Side-chain replacements in a nanobody designed against uracil-DNA glycosylase

The target was uracil-DNA glycosylase from an Actinomycetes bacterium, a repair enzyme that removes uracil from DNA. All structures and outcomes here were computed by a prediction model, and none was measured in an experiment.

Target sequence: MLFSSMHQSWQELLEPARELLAEIENQLVFDSEITPTKPSIMRAFEQPVDSIKVLVIGQDPYPTFGVACGLAFAVAASHKLPQSLKNLMKELAFDIPSATNQGDLVRWGGQGVMLLNSALTTQVAKPGSHAKIWAGFTKLVIEALDKKLSGNLVCLSLGEHAKKLSTAITLGEVIQATHPSPLSANRGFFGSKIYSRVNQALVTKSIAPIDWSC

Starting nanobody (VHH): QVQLVESGGGLAKPGGSLRLSCVATGTISADDEVGWYRQAPGKDRELVAEILIGGDISYADSVKGRFTISRDDAKNAVYLQMSDLKSEDTAVYYCNIFLNDSDSDDEEDNHYWGQGTRVTVSS

Backbone model:
């Protein structure tokens, strides 16, 4: 059950969405044509709600089988980094030269960074195929998180999709930048210093900054 | 190596429509990123529309609501549906693809451009 795979604090917070998630689960076929695999679908919800400081919004899991790991932008262990993730690492090296930048974004989860796709699954080779199924649930998640943390949340919004979805954040702070894709990164992502900007916003809220080393 | 062949350009009147197609000779993975750019005489090449990894779609402000980008990976094709055409849309339109699943680590080796298709909008 997808609902019971979440951390207990998420199950408590999202109890009003239990039936919605069950309806979504009933629409899914858990085979080799869905990504990520079932154990990884709710991975972003495996840490306590109260540990979260930063929300990073993605759109779809990587649609090639074996690449997605349940966390936005992150890839499965030992997978070659896509260019968007390399560009995130280039900006990290520029923004915070002392940070390690190997691209292991799982380490960000331990720092309170939630890497949430707006669609938690997609059909292999068919990006966007589950966007409609997930849209209501992931909006409820973002709204619930924003309210639960009472504005002690920083949302990092990269690209047009994240920009639209981040309008659900009404108490927290939203930091926007261009998407790190090789097609868009030269139009405002490089030089944006998103990592230090997030940390400054956290410090202004009296929240300990993120150690972005990965 | 991937080669891109654009088609569907031509002459249109203001308010008209055109559909541009771009067909790749190699396989396009769903993880690859696709886009359309245009270059008017005497101007720099500018983004028109793109589909990024993870499905993020963006449009230049000047074409929002009038143009639609789409892709069909089974046909190795990228499309640009242009509606409500204006004289300022006159340009050579270029298809661009970035291959994420390439053996090369050099970013420049993974960008591919077509030869372009001309769109002229005049009364």
């Amino acid at each position: 059950m997808l609902f019971s795979s979440m951390h207990q604090s998420w199950q408590e917070l999202l109890e009003p969405a239990r039936e919605l998630l069950a309806e979504i689960e009933n629409q899914l076929v858990f085979d080799s044509e869905i990504t990520p695999t079932k154990p990884s679908i709710m991975r972003a919800f495996e840490q306590p709600v109260d540990s979260i400081k930063v929300l990073v919004i993605g759109q779809d899991p990587y649609p090639t089988f074996g690449v997605a790991c349940g966390l936005a932008f992150a890839v499965a262990a030992s997978h070659k980094l896509p260019q968007s993730l390399k560009n995130l690492m280039k900006e990290l090296a520029f923004d915070i030269p002392s940070a390690t930048n190997q691209g292991d974004l799982v380490r960000w989860g331990g720092q309170g960074v939630m890497l949430l796709n707006s669609a938690l699954t997609t059909q292999v080779a068919k990006p966007g195929s589950h966007a409609k199924i997930w849209a209501g649930f992931t909006k409820l998640v973002i709204e619930a998180l924003d309210k639960k943390l009472s504005g002690n949340l920083v949302c990092l919004s990269l690209g047009e999709h994240a920009k639209k979805l981040s309008t659900a954040i009404t108490l927290g702070e939203v930091i926007q930048a261009t998407h790190p894709s090789p097609l868009s990164a030269n139009r405002g992502f490089f030089g944006s210093k998103i990592y230090s900007r997030v940390n400054q916003a956290l410090v202004t809220k009296s929240i300990a900054p993120i150690d972005w080393s990965c | 190596q991937v080669q891109l062949v654009e088609s569907g350009g031509g002459l249109a009147k203001p308010g008209g429509s055109l559909r541009l197609s771009c067909v790749a000779t190699g396989t396009i993975s769903a993880d690859d990123e696709v886009g359309w750019y245009r270059q008017a005489p005497g101007k720099d090449r500018e983004l028109v529309a793109e589909i990024l990894i993870g499905g993020d779609i963006s449009y230049a402000d000047s074409v929002k609501g009038r143009f639609t980008i789409s892709r069909d990976d089974a046909k190795n094709a990228v499309y640009l549906q242009m509606s409500d055409l204006k004289s300022e849309d006159t340009a050579v339109y270029y298809c661009n693809i970035f291959l994420n699943d390439s053996d090369s680590d050099d970013e420049e080796d993974n960008h591919y451009w077509g030869q372009g298709t001309r769109v002229t909008v005049s009364s």

Residues were numbered sequentially along each chain, without an antibody scheme. In the starting model, the binder's CDR1 lay against target P63, T64, A125 and P127, while CDR2 covered target Q59 to Y62, E160 and H161. Framework residues and all three CDRs gathered around the target's loop from H179 to R187. CDR3 also reached target K80 and Q83 and formed salt bridges with K86 and K90. Each step altered the best design so far, called the parent.

Step 1. N100L lowered predicted affinity sharply. The binder's asparagine had hydrogen-bonded to the backbone of target Q83, and the variant could not be placed reliably. A leucine side chain cannot make that bond, which suggested that a polar group helped to anchor CDR3.

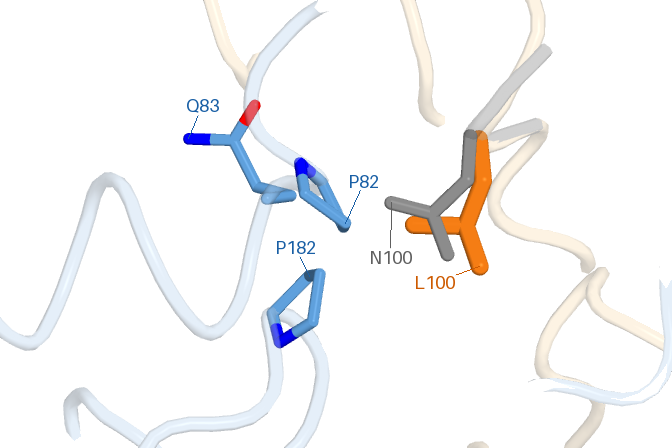
N100L near target P82, Q83 and P182, with the old side chain gray, the new one orange and target residues blue. Dashes in these pictures mark polar contacts in a single prediction; the description keeps to bonds found in a majority of the models.

Step 2. With S58E+L99D, the modelled interaction became much stronger, and this variant became the parent. Binder S58 had only rested against target E160, whereas the longer glutamate also met G159 and hydrogen-bonded to the E160 backbone. Binder position 99 had no stable contact before or after. Elsewhere, binder Y37 and L47 gained packing against target L183, and L47 against S184, while binder A30 lost target P127 and binder E33 lost target S181 and L183. The new backbone bond was a plausible cause, but this step did not separate the two replacements.

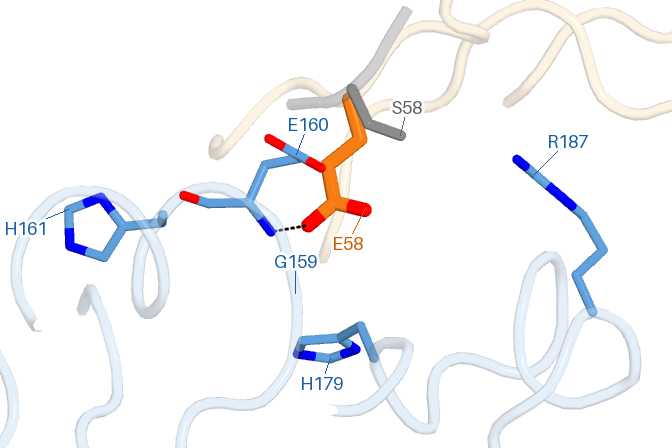
S58E with target G159, E160, H161, H179 and R187.

Step 3. F98Y+D101N was inferior to the parent by the score. The tyrosine kept the ring's contacts with target Q83 and P182 and added a hydrogen bond to Q83. However, binder residue 101 lost its backbone hydrogen bond to target K80, and binder A30 left target P63. These losses may have outweighed the added bond.

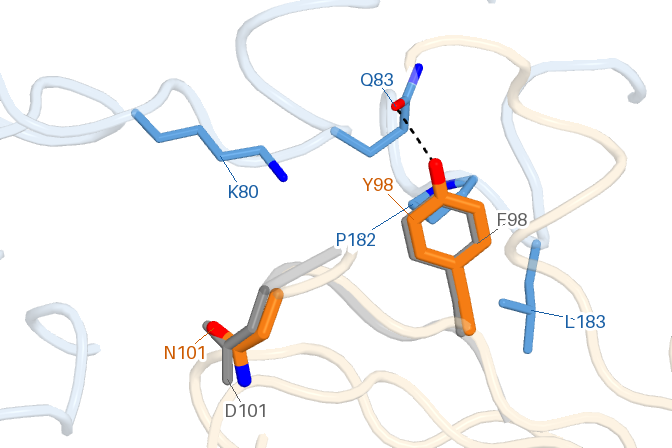
F98Y+D101N with target K80, Q83, P182 and L183.

Step 4. I57T increased predicted affinity and was carried forward. Neither isoleucine nor threonine touched the target consistently at this CDR2 position, so the contacts did not explain the gain.

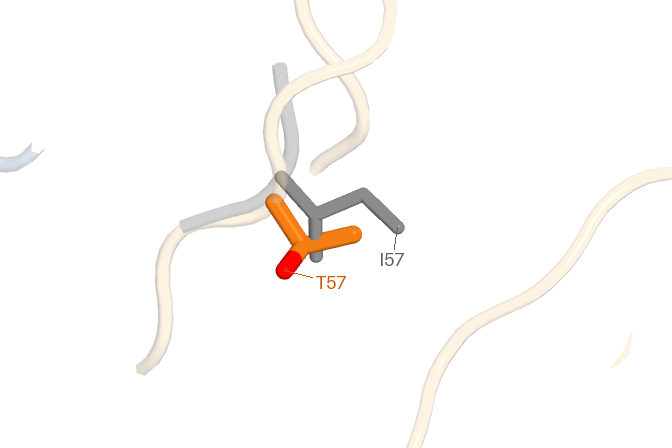
I57T, with no target residue near enough to be drawn.

Step 5. A30I+S102G was superior by the score, and both replacements joined the parent. In CDR1, isoleucine kept alanine's contacts with target P63 and A125 and recovered P127, as might be expected of a larger hydrophobic group on a nonpolar patch. In CDR3, the glycine backbone hydrogen-bonded to target K80, which the parent's serine had only grazed. Binder L47 lost contact with target R187. Either replacement, or both, could have supplied the gain.

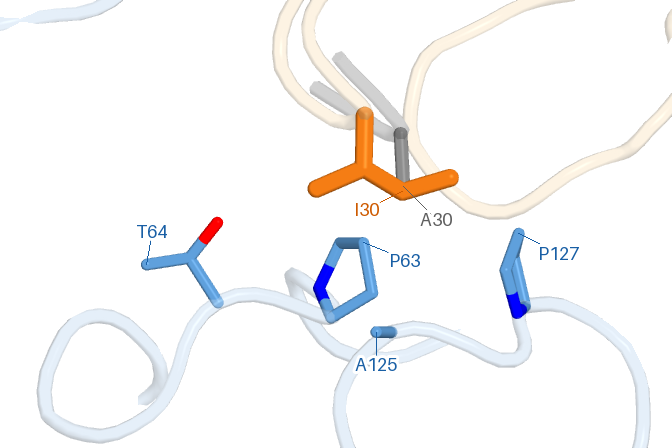
A30I beside target P63, T64, A125 and P127.

Step 6. Predicted affinity decreased with E50S+D103E, so the parent was retained. Binder E50, originally paired with target R187, by now hydrogen-bonded to target S181 and S184. Serine kept only the contact with target L183, probably being too short for those bonds. Binder position 103 remained at the fringe of target K80. Binder E33 regained target S181 and L183, while binder N100 lost target P82.

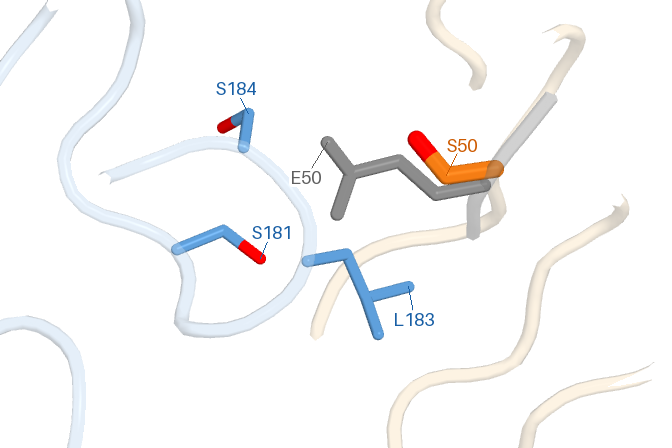
E50S beside target S181, L183 and S184.

Step 7. I30N weakened the modelled interaction. The binder's isoleucine had covered target P63, A125 and P127, but asparagine reached only A125. Because this replacement came alone, it supported the idea that the proline-rich patch preferred hydrocarbon to a polar amide.

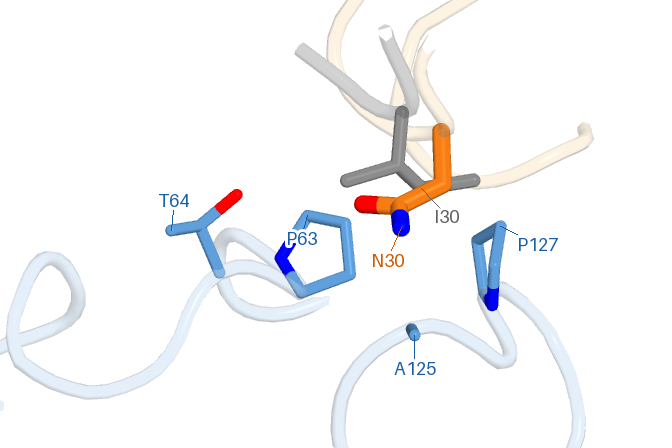
I30N beside target P63, T64, A125 and P127.

Step 8. L52A+E58L was far inferior by the score and gave no dependable pose. In the parent, binder L52 lay against target H179, and binder E58 bonded to the backbone of target E160. Alanine offered less surface and leucine no side-chain hydrogen bond, so CDR2 may have lost both supports at once.

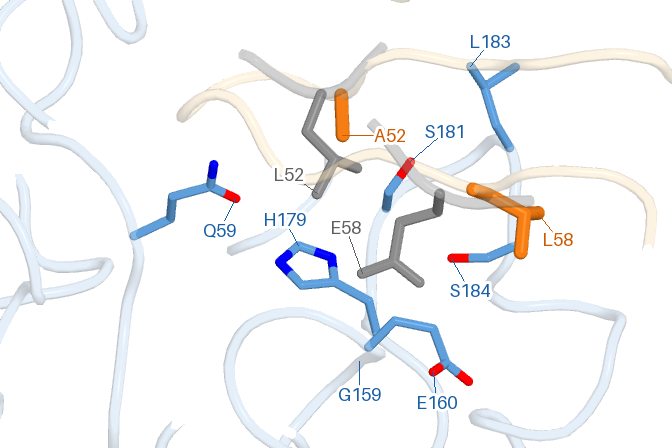
L52A+E58L among target residues including G159, E160, H179 and S181.

Step 9. With E58T alone, predicted affinity was much lower. Threonine only brushed target E160, giving up the packing against G159 and the bond to the E160 backbone. This isolated the value of the binder's glutamate and suggested that a polar side chain also needed enough reach here.

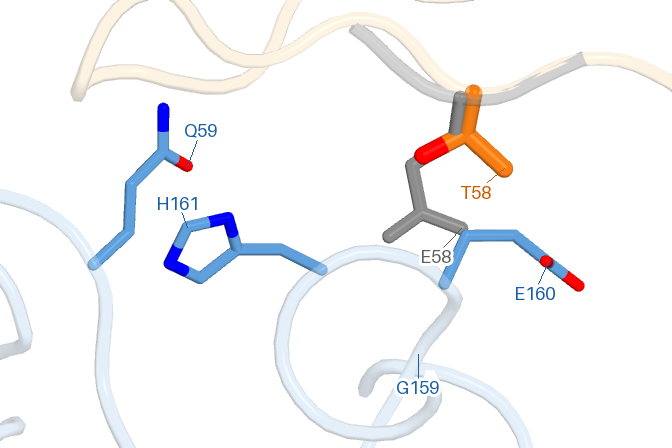
E58T with target Q59, G159, E160 and H161.

Step 10. L52F+D56G was expected to hurt binding. Phenylalanine kept target H179 and added S181, but glycine gave up the aspartate's packing against target Q59 and H161, leaving only a faint touch on Q59. Either the lost side chain or the bulkier ring could have been responsible.

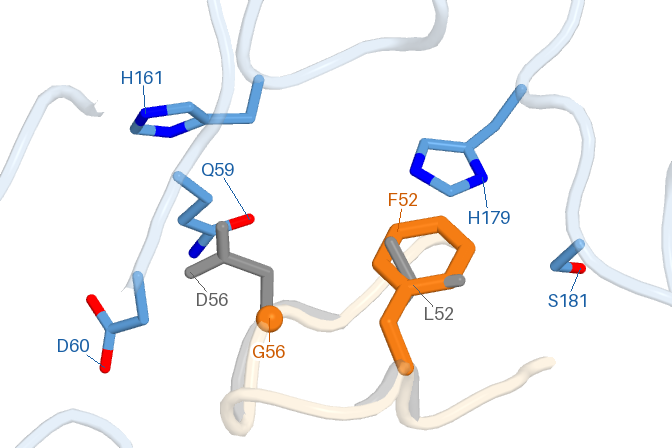
L52F+D56G with target Q59, D60, H161, H179 and S181.

Step 11. D31A decreased predicted affinity. The CDR1 aspartate had hydrogen-bonded to target T64, which alanine scarcely reached. A methyl group cannot accept a hydrogen bond, making that missing interaction the likeliest cause.

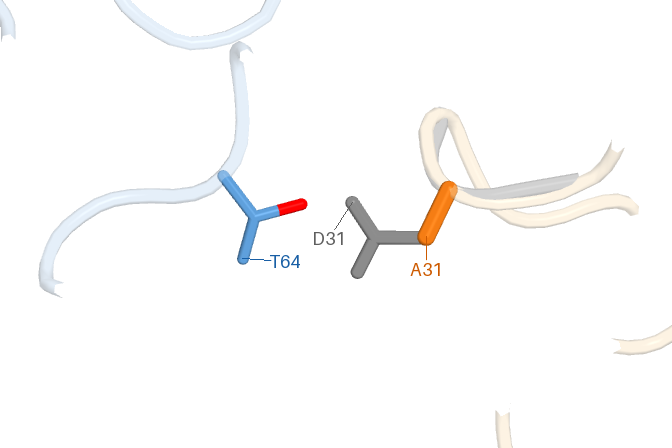
D31A beside target T64.

Step 12. The modelled interaction became far weaker with L52H+N100F, and no trustworthy pose emerged. Histidine brought a polar ring where binder L52 had met target H179, and phenylalanine removed the amide that had bonded to the target's Q83 backbone. The result resembled that of N100L, although the histidine may have contributed.

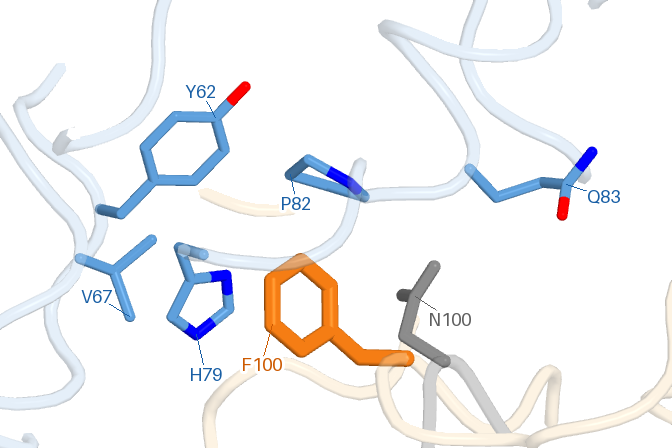
N100F with target Y62, V67, H79, P82 and Q83.

Step 13. E58K greatly decreased predicted affinity and left the binder's placement uncertain. A lysine near target E160 might have looked attractive on charge alone. However, the binder's glutamate had bonded to that residue's backbone, presumably accepting a hydrogen bond from its NH group, which a lysine side chain could not do.

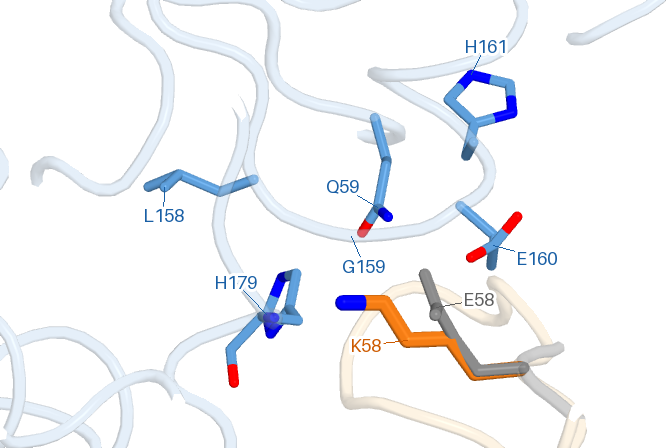
E58K laid onto the parent's pose, near target residues including G159, E160 and H161.

Step 14. E33I+I53L was markedly inferior by the score. Binder residue 33 kept target P182 and added L183, residue 53 still lay against target Y62 and P63, and binder D103 gained a salt bridge with target K80. The contacts did not account for the drop, showing that added contacts were no guarantee of a better prediction.

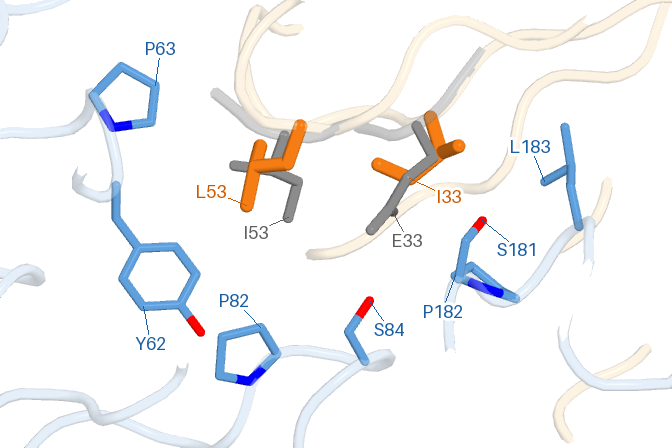
E33I+I53L among target residues including Y62, P63, P182 and L183.

Step 15. G55F+D56N left predicted affinity essentially unchanged and was not adopted. Phenylalanine settled against target P127, which glycine had hardly touched, while asparagine kept target Q59 but lost H161. The backbone of binder L47 also gained a hydrogen bond to target R187. Gains and losses may have cancelled.

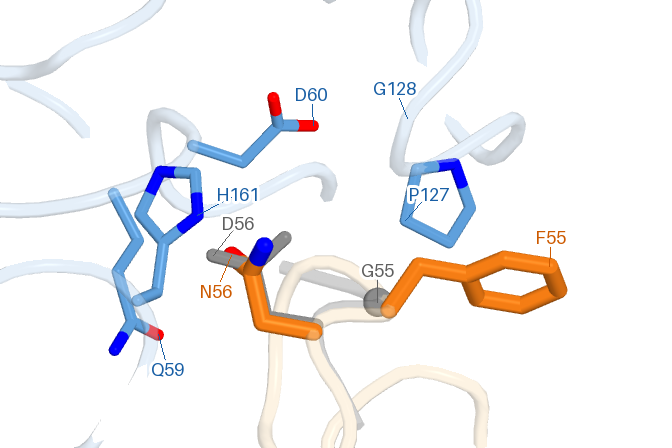
G55F+D56N with target Q59, D60, P127, G128 and H161.

Step 16. Predicted affinity was lower with G54I. The parent's glycine made a backbone-to-backbone hydrogen bond with target G128, whereas isoleucine instead leaned on target Q59 and D60. Binder D56 also lost target H161, and binder N100 lost target P82. Making room for a side chain probably disturbed the close fit of CDR2.

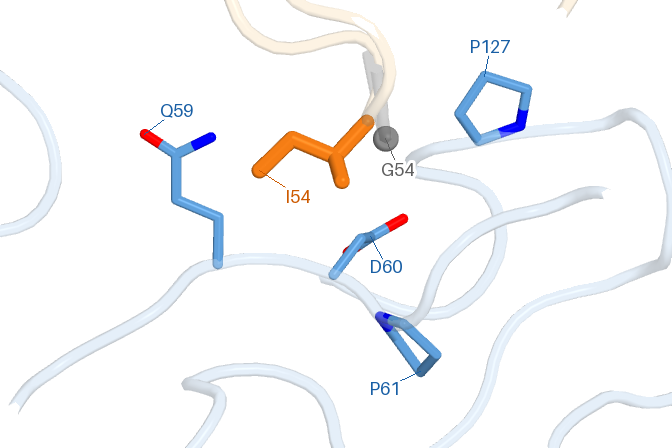
G54I with target Q59, D60, P61 and P127.

Step 17. E50I+D103E was expected to hurt binding severely. The binder shifted to a different pose, with I50 against target P182, the glutamate's bonds to target S181 and S184 gone, and binder E103 making no lasting contact. Since step 6 also included D103E, the comparison suggested that a branched hydrophobic residue at position 50 was tolerated even less than serine.

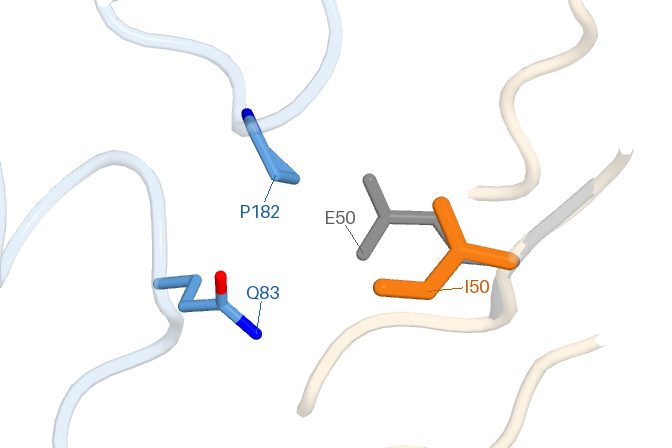
E50I near target Q83 and P182, with the parent laid onto the new pose.

Step 18. I30Y+G54V made the modelled interaction weaker, and the parent was kept. Tyrosine met target P63 and A125 but missed P127. Valine, like isoleucine before it, traded the backbone bond with target G128 for contact with Q59 and D60, and binder N100 again lost target P82. Either replacement could have carried the cost.

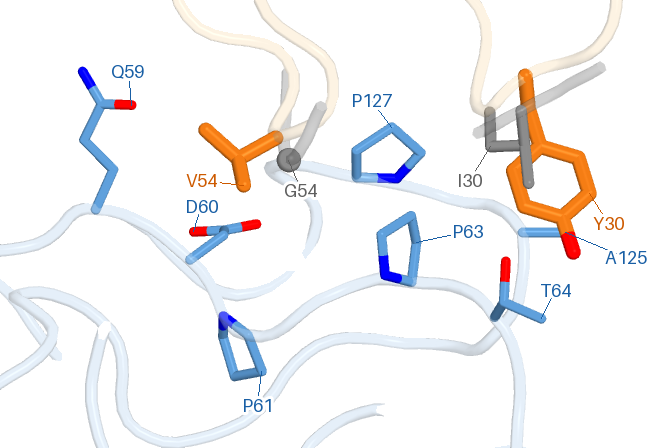
I30Y+G54V among target residues including Q59, D60, P63, A125 and P127.

The best design was the parent established in step 5, carrying A30I+I57T+S58E+L99D+S102G. Its predicted affinity was far higher than that of the starting design, and its interface was modelled with confidence.

Final sequence: QVQLVESGGGLAKPGGSLRLSCVATGTISIDDEVGWYRQAPGKDRELVAEILIGGDTEYADSVKGRFTISRDDAKNAVYLQMSDLKSEDTAVYYCNIFDNDGDSDDEEDNHYWGQGTRVTVSS

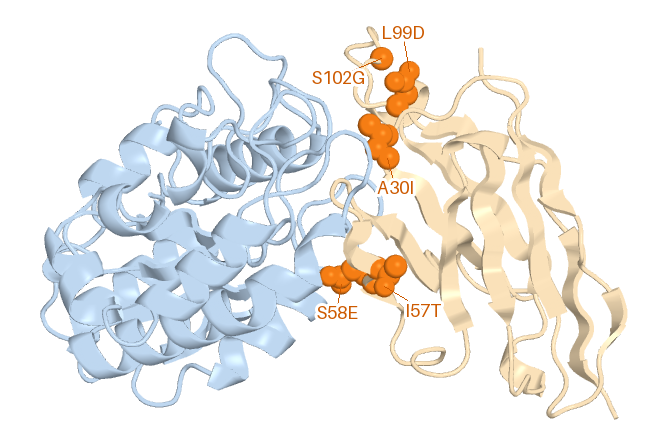
The final complex, with the target pale blue, the binder pale orange and side chains that differ from the start as orange spheres.

Against this target, the predictions favored a binder that hydrogen-bonded to exposed backbone. The clearest cases were glutamate at binder position 58, reaching target E160, and asparagine at 100, reaching target Q83, followed by glycine at 54 against target G128. They also favored isoleucine at 30 on the target's P63, A125 and P127 patch, aspartate at 31 for target T64 and, for no evident reason, threonine at 57. Evidence from paired replacements pointed to keeping binder E50 for target S181 and S184, and E33 and I53 together, while the separate contributions of D99 and G102 remained unknown. The predictions argued against hydrophobic residues at binder positions 50 and 100, a short or positive side chain at 58, a polar amide at 30, alanine at 31 and branched bulk at 54.